User: The target is the ribonuclease P protein component from Treponemataceae.

Target sequence: MERSCLPKEERLCGAARIRDMFKKGHRYSCDGAKLFVLPNKLPYNRFVCTFKRHYGSAVQRNKARRLSKEVYRQMKSQLAVGADILLLVFPGSDTFSIRARQLYCLFKKADMFSIQSQQYETQLSEKD

Starting antibody Fv: VH: EVTLKESGPALVKPTQTLTLTCTFSGFSLDEDLKIMGWIRQPPGKALEWLANIDWNDGKAYNPSLKNRLTISKDTSKNQVVLTMTNMDPVDTATYYCARVTKSDTDVWGQGTMVTVSS VL: DIQMTQSPSSLSASVGDRVTITCLASEDVISGLAWYQQKPGKAPKLLIYAAAELFSGVPSRFSGSGSGTDYTLTISSLQPEDFATYYCQQNWRYPWTFGGGTKVEIK

The two are predicted to dock like this:
Amino acid sequence: MERSCLPKEERLCGAARIRDMFKKGHRYSCDGAKLFVLPNKLPYNRFVCTFKRHYGSAVQRNKARRLSKEVYRQMKSQLAVGADILLLVFPGSDTFSIRARQLYCLFKKADMFSIQSQQYETQLSEKD
Amino acid sequence: EVTLKESGPALVKPTQTLTLTCTFSGFSLDEDLKIMGWIRQPPGKALEWLANIDWNDGKAYNPSLKNRLTISKDTSKNQVVLTMTNMDPVDTATYYCARVTKSDTDVWGQGTMVTVSS
Amino acid sequence: DIQMTQSPSSLSASVGDRVTITCLASEDVISGLAWYQQKPGKAPKLLIYAAAELFSGVPSRFSGSGSGTDYTLTISSLQPEDFATYYCQQNWRYPWTFGGGTKVEIK
Repeated sequence: MERSCLPKEERLCGAARIRDMFKKGHRYSCDGAKLFVLPNKLPYNRFVCTFKRHYGSAVQRNKARRLSKEVYRQMKSQLAVGADILLLVFPGSDTFSIRARQLYCLFKKADMFSIQSQQYETQLSEKD
Repeated sequence: EVTLKESGPALVKPTQTLTLTCTFSGFSLDEDLKIMGWIRQPPGKALEWLANIDWNDGKAYNPSLKNRLTISKDTSKNQVVLTMTNMDPVDTATYYCARVTKSDTDVWGQGTMVTVSS
Repeated sequence: DIQMTQSPSSLSASVGDRVTITCLASEDVISGLAWYQQKPGKAPKLLIYAAAELFSGVPSRFSGSGSGTDYTLTISSLQPEDFATYYCQQNWRYPWTFGGGTKVEIK
């Protein structure tokens, strides 16, 4: 059952890996957010949303995290696989439209959009 | 310098299959992780997207063309090929090859005019 | 499929005029929208990508704006070389679709 949460294996976690993301990750910027990307050699991507210091209350951070995950979920089928992805969100307006524009711009700058052969092959392989 | 050049027949008879080749230079489709595509434009009319192919052999087609399209690549020759079956006079158009990057469709070929006529 | 409705289909303007062209998507395209310029007998040229990002080498008098379903291309001060046909394109979801075009003519 699909929900606002990502599958467990697609969640980027671990303090050491997150430090690696900040230290070694390829960096991309747009107004109000940054993206860090590293290869992971897995057949899928892993995603985490984190916040600039003093972003806001715990309630505001949780709302922003849910929003960012939902926007990512809507884009993930259009992304090349094999990357760990960290989104750093700055204080500011926290709407679906703004986050969607931020992530779209960041994924474009990171050259991560691809054509999913499985979507086409699924359509051709016919349903029972 | 990036260049794209379309080649293929200028005249095709109705019901025949059109094969267009795009030869490109200045980048590698697979190594530079690019997307290549085809767009057409009937004389005096709007642009119409036809198909894309990416470095990982992912493909997308305009469904309004009823599975008449096939796109393929030959990385060793720096070529992308479009095949369109059952040509009709309404398919008369200029056909463009194009490259897609993070800046969207940033390089277009000069286009090749294809006329479908008895 | 996402339909792109572009307006006006044509307009007449003088050098120095501010020109605005609109593009309406039948559903949210999340800023996955590009603008192209095409002169007669030539291939299109990219102007704006991601709704508002100016492509390299494009004069700053061109700008893009909008979000959701409503997008706009603005030419702040029309120049003689800007008389052309302009197209919007959504590239958020396949199939990619173009607007019908806007022909900008000299008054």

Model: Every structure and binding outcome here is a computed prediction, not a measurement.

User: The first round combines H:G58M, H:Y61F and L:G32W (H: is heavy, L: is light, target residues are unprefixed, and each chain is numbered sequentially). H:G58 grazes I115, L:G32 grazes Y104, and H:Y61 has no lasting contact. What happens to binding?

Model: It is predicted to erode, so the start remains our template, the best design so far. No reliable pose emerges. Large side chains may not fit where the glycines sit, but no single change can be blamed.

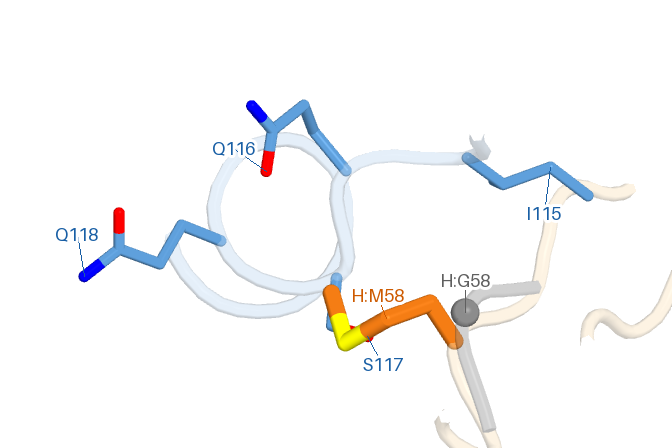
H:G58M is overlaid on the earlier pose near I115, Q116, S117 and Q118, with the old side chain gray, the new one orange and target residues blue. Each close-up shows one of several predicted models, with close polar atoms joined by dashes; a bond that most other predictions lack is treated as absent in the text.

User: In CDR-L3, L:N91 hydrogen-bonds to Y104. What's the verdict on L:N91D?

Model: Indifferent: predicted binding is about the same, and the template stays. Aspartate keeps the hydrogen bond and adds a salt bridge to K108, whose benefit may be offset by the cost of stripping water from the charges.

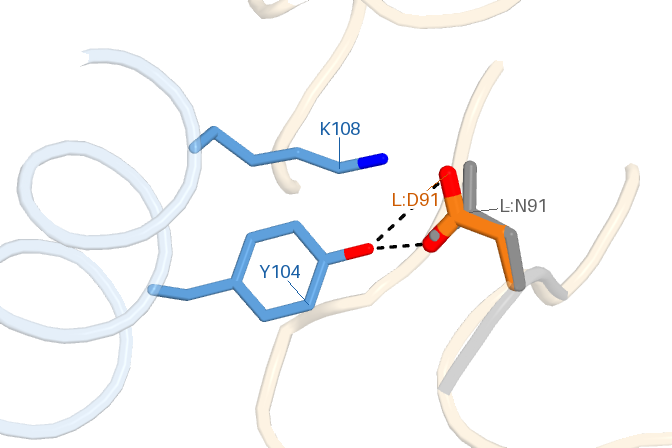
L:N91D is shown with Y104 and K108, with the old binder laid onto the new pose.

User: H:K102 in CDR-H3 rests against K109. Does H:K102W bind worse than the template, or better?

Model: Far worse, by prediction, so it is set aside. Without a dependable pose, contacts can't explain why, though tryptophan may be too bulky here.

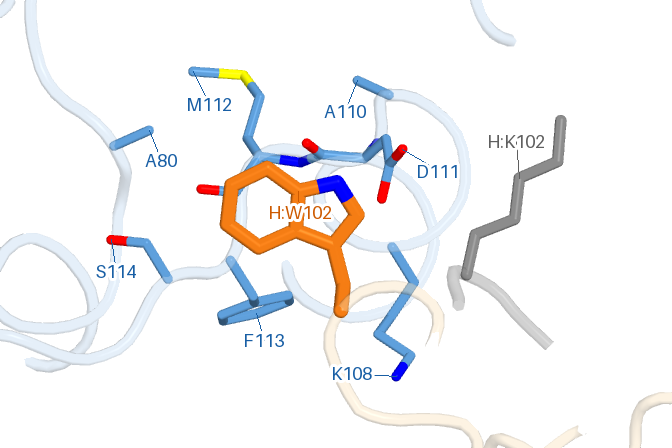
H:K102W is overlaid on the earlier pose near A80, K108, D111 and F113.

User: H:I53 in CDR-H2 just brushes I115. Is the H:I53M variant tighter or looser?

Model: Neither; modelled affinity roughly matches the template, which stays. Methionine brushes I115 just as lightly, suggesting that neither hydrophobic side chain contributes much.

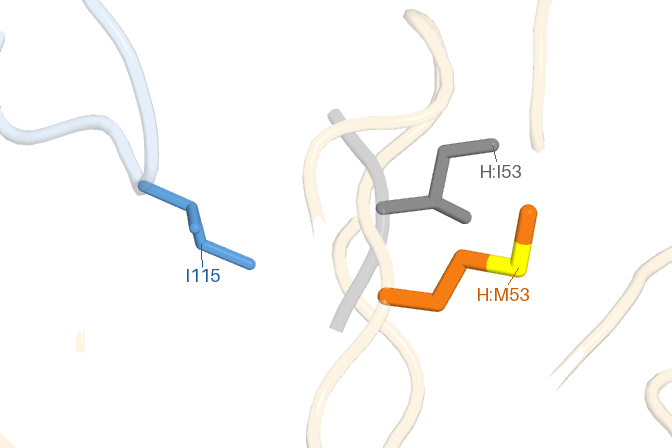
H:I53M is shown beside I115.

User: L:W92 in CDR-L3 lies against M75 and Y104. Would dropping L:W92V mean missing a better binder?

Model: No, drop it; predicted binding declines sharply. The variant can't be placed with confidence. A small, branched valine probably can't cover the surface that tryptophan's rings span.

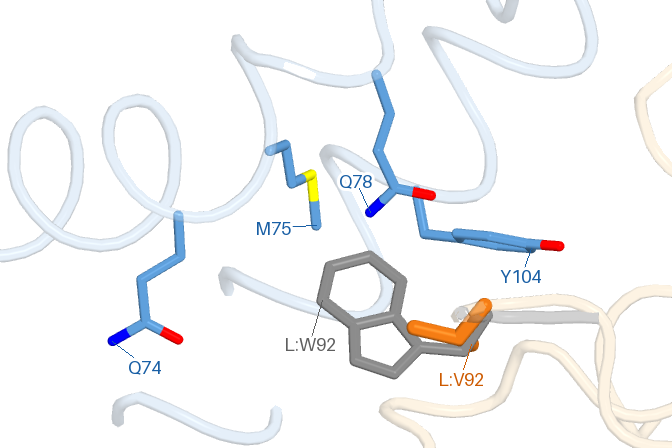
L:W92V is overlaid on the earlier pose near Q74, M75, Q78 and Y104.

User: H:N52 in CDR-H2 makes only glancing contact with I115. Briefly, how does H:N52R affect binding?

Model: It is expected to erode binding severely, so asparagine stays. The pose is uncertain, but a long, charged arginine may be hard to accommodate beside the hydrophobic I115.

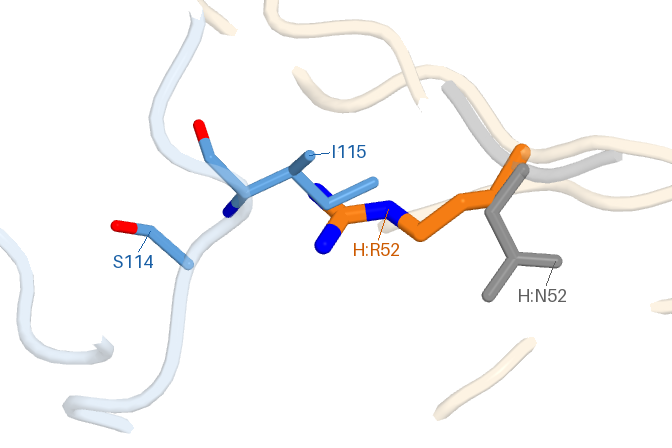
H:N52R is overlaid on the earlier pose near S114 and I115.

User: This round combines H:L33R, L:S31A and L:N91D. H:L33 in CDR-H1 grazes D111, L:S31 in CDR-L1 leans on R101, and L:N91 hydrogen-bonds to Y104. What's the verdict?

Model: Favorable: predicted binding is stronger, and all three enter the template. The pose shifts, with H:R33 skimming A80 and D111, L:A31 still against R101, and L:D91 bonding to Y104 and forming a salt bridge with K108.

Arginine may suit the nearby negative charge of D111. L:N91D alone makes little difference, so the gain seems to need at least one of the other changes, but their shares can't be separated.

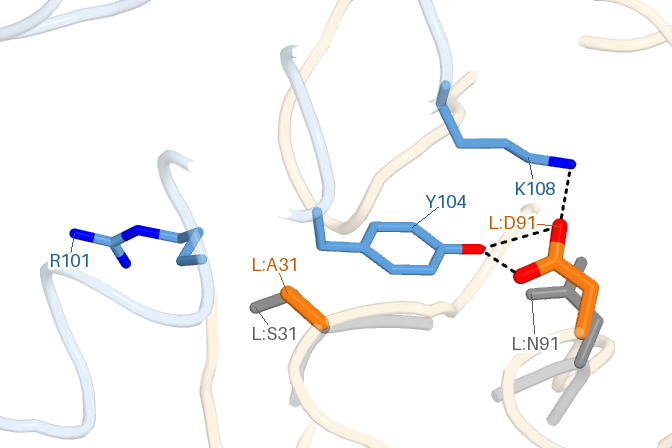
L:N91D and L:S31A are shown with R101, Y104 and K108.

User: H:T101 in CDR-H3 lightly touches D111. Is H:T101S better or worse than this template?

Model: It is predicted to bind better and is carried forward. Serine only skims K108 and D111, but H:D104 regains a salt bridge to K108 that the starting design also has. Removing threonine's methyl group may let the loop settle more favorably.

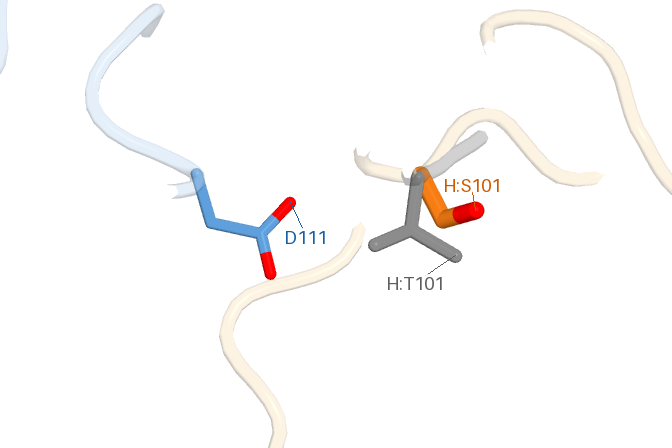
H:T101S is shown beside D111.

User: H:K102 now rests against K109 and hydrogen-bonds through its backbone to D111. Does H:K102Y make a tighter or a looser binder?

Model: Tighter, as modelled, and it becomes the template. Tyrosine lies against K108 in a shifted pose. L:D91 adds packing and a backbone hydrogen bond with Y104, and L:W92 gains a backbone hydrogen bond to Q78. The H:D104 salt bridge goes, as does the packing of H:I35 with I115 and L:I30 with A100.

Tyrosine's single ring may fit along the hydrocarbon stem of K108 where the larger tryptophan can't, although those two changes are made on different templates.

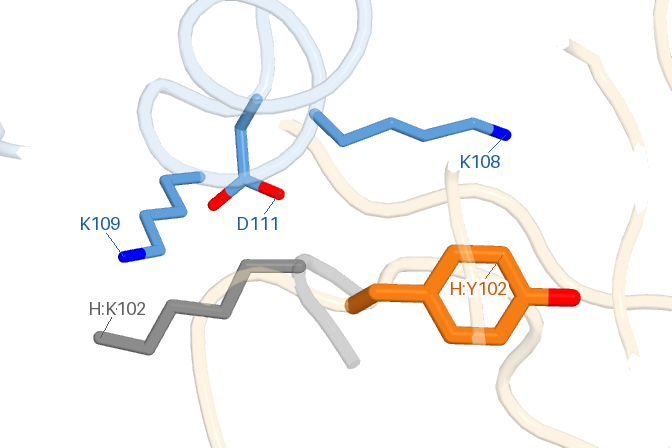
H:K102Y is shown with K108, K109 and D111.

User: L:W92 now has that bond to Q78 besides covering M75 and Y104. Would I miss a better binder by skipping L:W92Y?

Model: No, computed binding declines, so tryptophan stays. Tyrosine merely grazes Q74, Q78 and Y104, although L:Y94 picks up Q119. Together with the valine result, this suggests that the site needs tryptophan's broad surface.

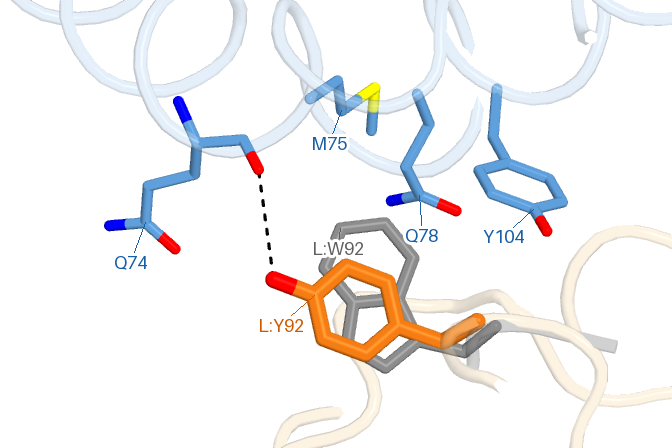
L:W92Y is shown with Q74, M75, Q78 and Y104.

User: H:T105 in CDR-H3 has no persistent target contact. What does H:T105N do to binding?

Model: It leaves predicted binding about as is, and the template stands. Asparagine doesn't engage the target either, which probably explains why this polar swap matters little.

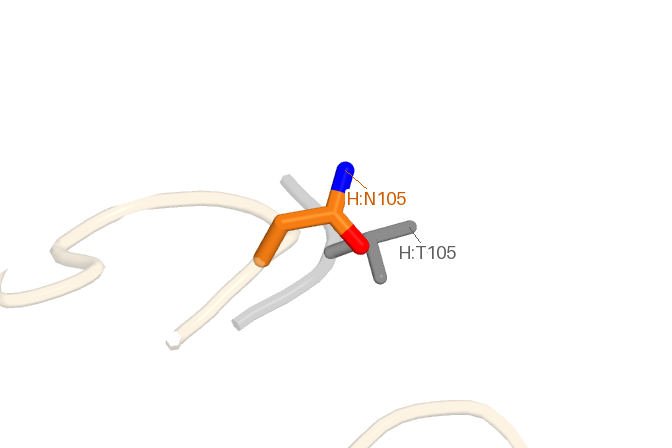
H:T105N is shown with no target residue close enough to draw.

User: What's the verdict on H:D30E, H:I35R and H:S103T together? In CDR-H1, H:D30 has no stable contact and H:I35 brushes F113 and I115. In CDR-H3, H:S103 skims K108, K109 and D111.

Model: Unfavorable: predicted binding is much weaker, and none is kept. H:E30 remains unengaged, and H:T103 grazes only K108. H:R35 hydrogen-bonds to the F113 backbone but brings its positive charge close to K108. Repulsion is a plausible cause, though this round doesn't isolate it.

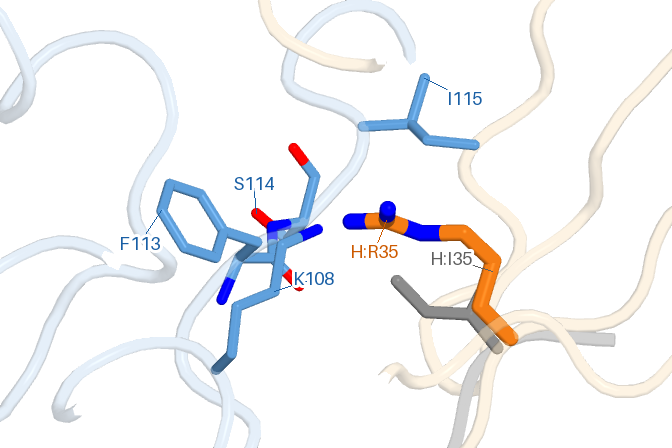
H:I35R is shown with K108, F113, S114 and I115.

User: L:A50 in CDR-L2 sits against Y104 and C105. Is L:A50V worse than the template, or better?

Model: Its predicted binding is worse, so alanine stays. Valine keeps those neighbors and reaches R101 and K108, while in the shifted pose H:Y102 meets K109 and L:I30 meets A100. The added contacts don't explain the decline; perhaps the branched side chain wedges the antibody away from its preferred fit against this helix.

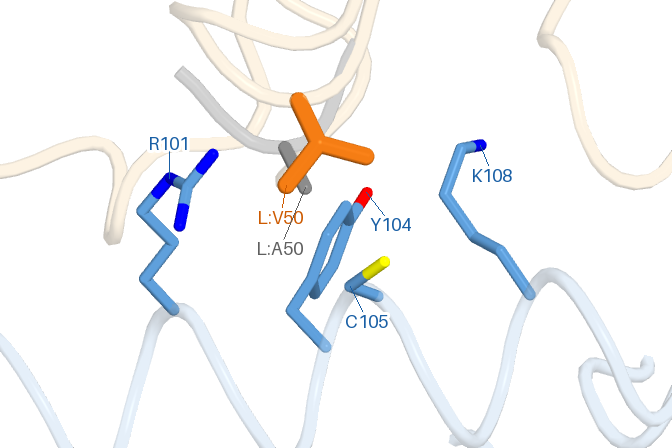
L:A50V is shown with R101, Y104, C105 and K108.

User: H:K34 in CDR-H1 forms a salt bridge with D111. Is H:K34R tighter or looser?

Model: Looser, according to the prediction, and it isn't kept. The salt bridge survives and L:W92 gains contact with Q74, but H:W55 loses its packing against A80. Arginine's larger head may disturb the local fit despite carrying the same charge.

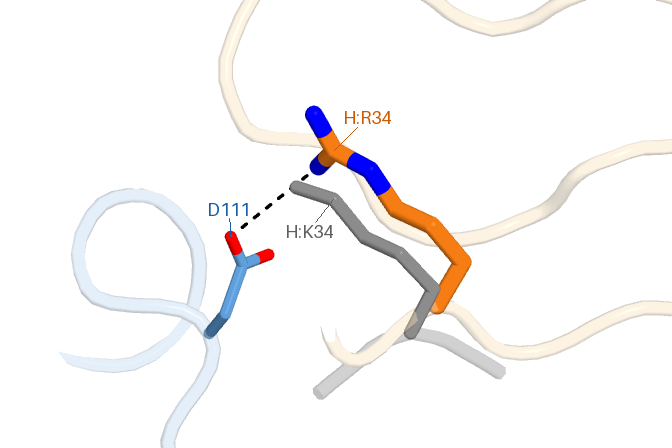
H:K34R is shown beside D111.

User: H:K34N replaces the same partner of D111. Would leaving it out cost me a better binder?

Model: No, leave it out; binding is expected to decline. Asparagine makes no lasting contact, and L:D91 loses its packing with Y104, though L:I30 regains A100. A short, neutral side chain presumably can't replace the salt bridge.

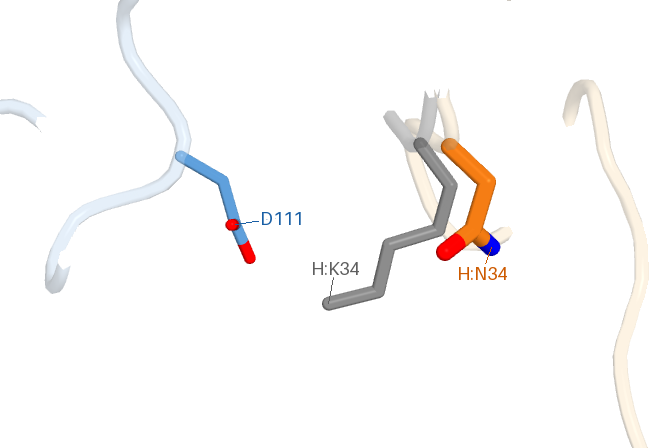
H:K34N is shown beside D111.

User: Which design ranks best overall?

Model: The template carrying H:L33R, H:T101S, H:K102Y, L:S31A and L:N91D. It is predicted to bind far better than the start, with a confidently modelled interface.

Its sequence: VH: EVTLKESGPALVKPTQTLTLTCTFSGFSLDEDRKIMGWIRQPPGKALEWLANIDWNDGKAYNPSLKNRLTISKDTSKNQVVLTMTNMDPVDTATYYCARVSYSDTDVWGQGTMVTVSS VL: DIQMTQSPSSLSASVGDRVTITCLASEDVIAGLAWYQQKPGKAPKLLIYAAAELFSGVPSRFSGSGSGTDYTLTISSLQPEDFATYYCQQDWRYPWTFGGGTKVEIK

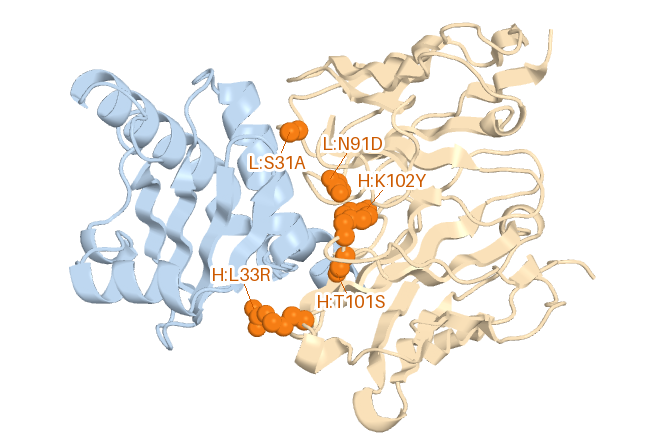
The final complex shows the target in pale blue and the binder in pale orange, with side chains that differ from the start as orange spheres.

User: What does this target want from a binder?

Model: The predictions favor a close fit along the helix bearing R101, Y104, C105 and K108. That means small side chains at L:31 and L:50, tryptophan at L:92 spanning M75 and Y104, a hydrogen-bonding residue such as aspartate at L:91, and tyrosine at H:102 against K108, with serine beside it at H:101. On the target's loops, they favor lysine at H:34 paired with D111, while H:D54 and L:Y94 hold I115 and H:W55 covers A80.

They disfavor shrinking L:W92, replacing H:K34 even with arginine, and introducing valine at L:50, arginine at H:52 or tryptophan at H:102. Less certainly, since those changes come in groups, they also argue against a positive charge at H:35 near K108 and bulky replacements for H:G58 and L:G32.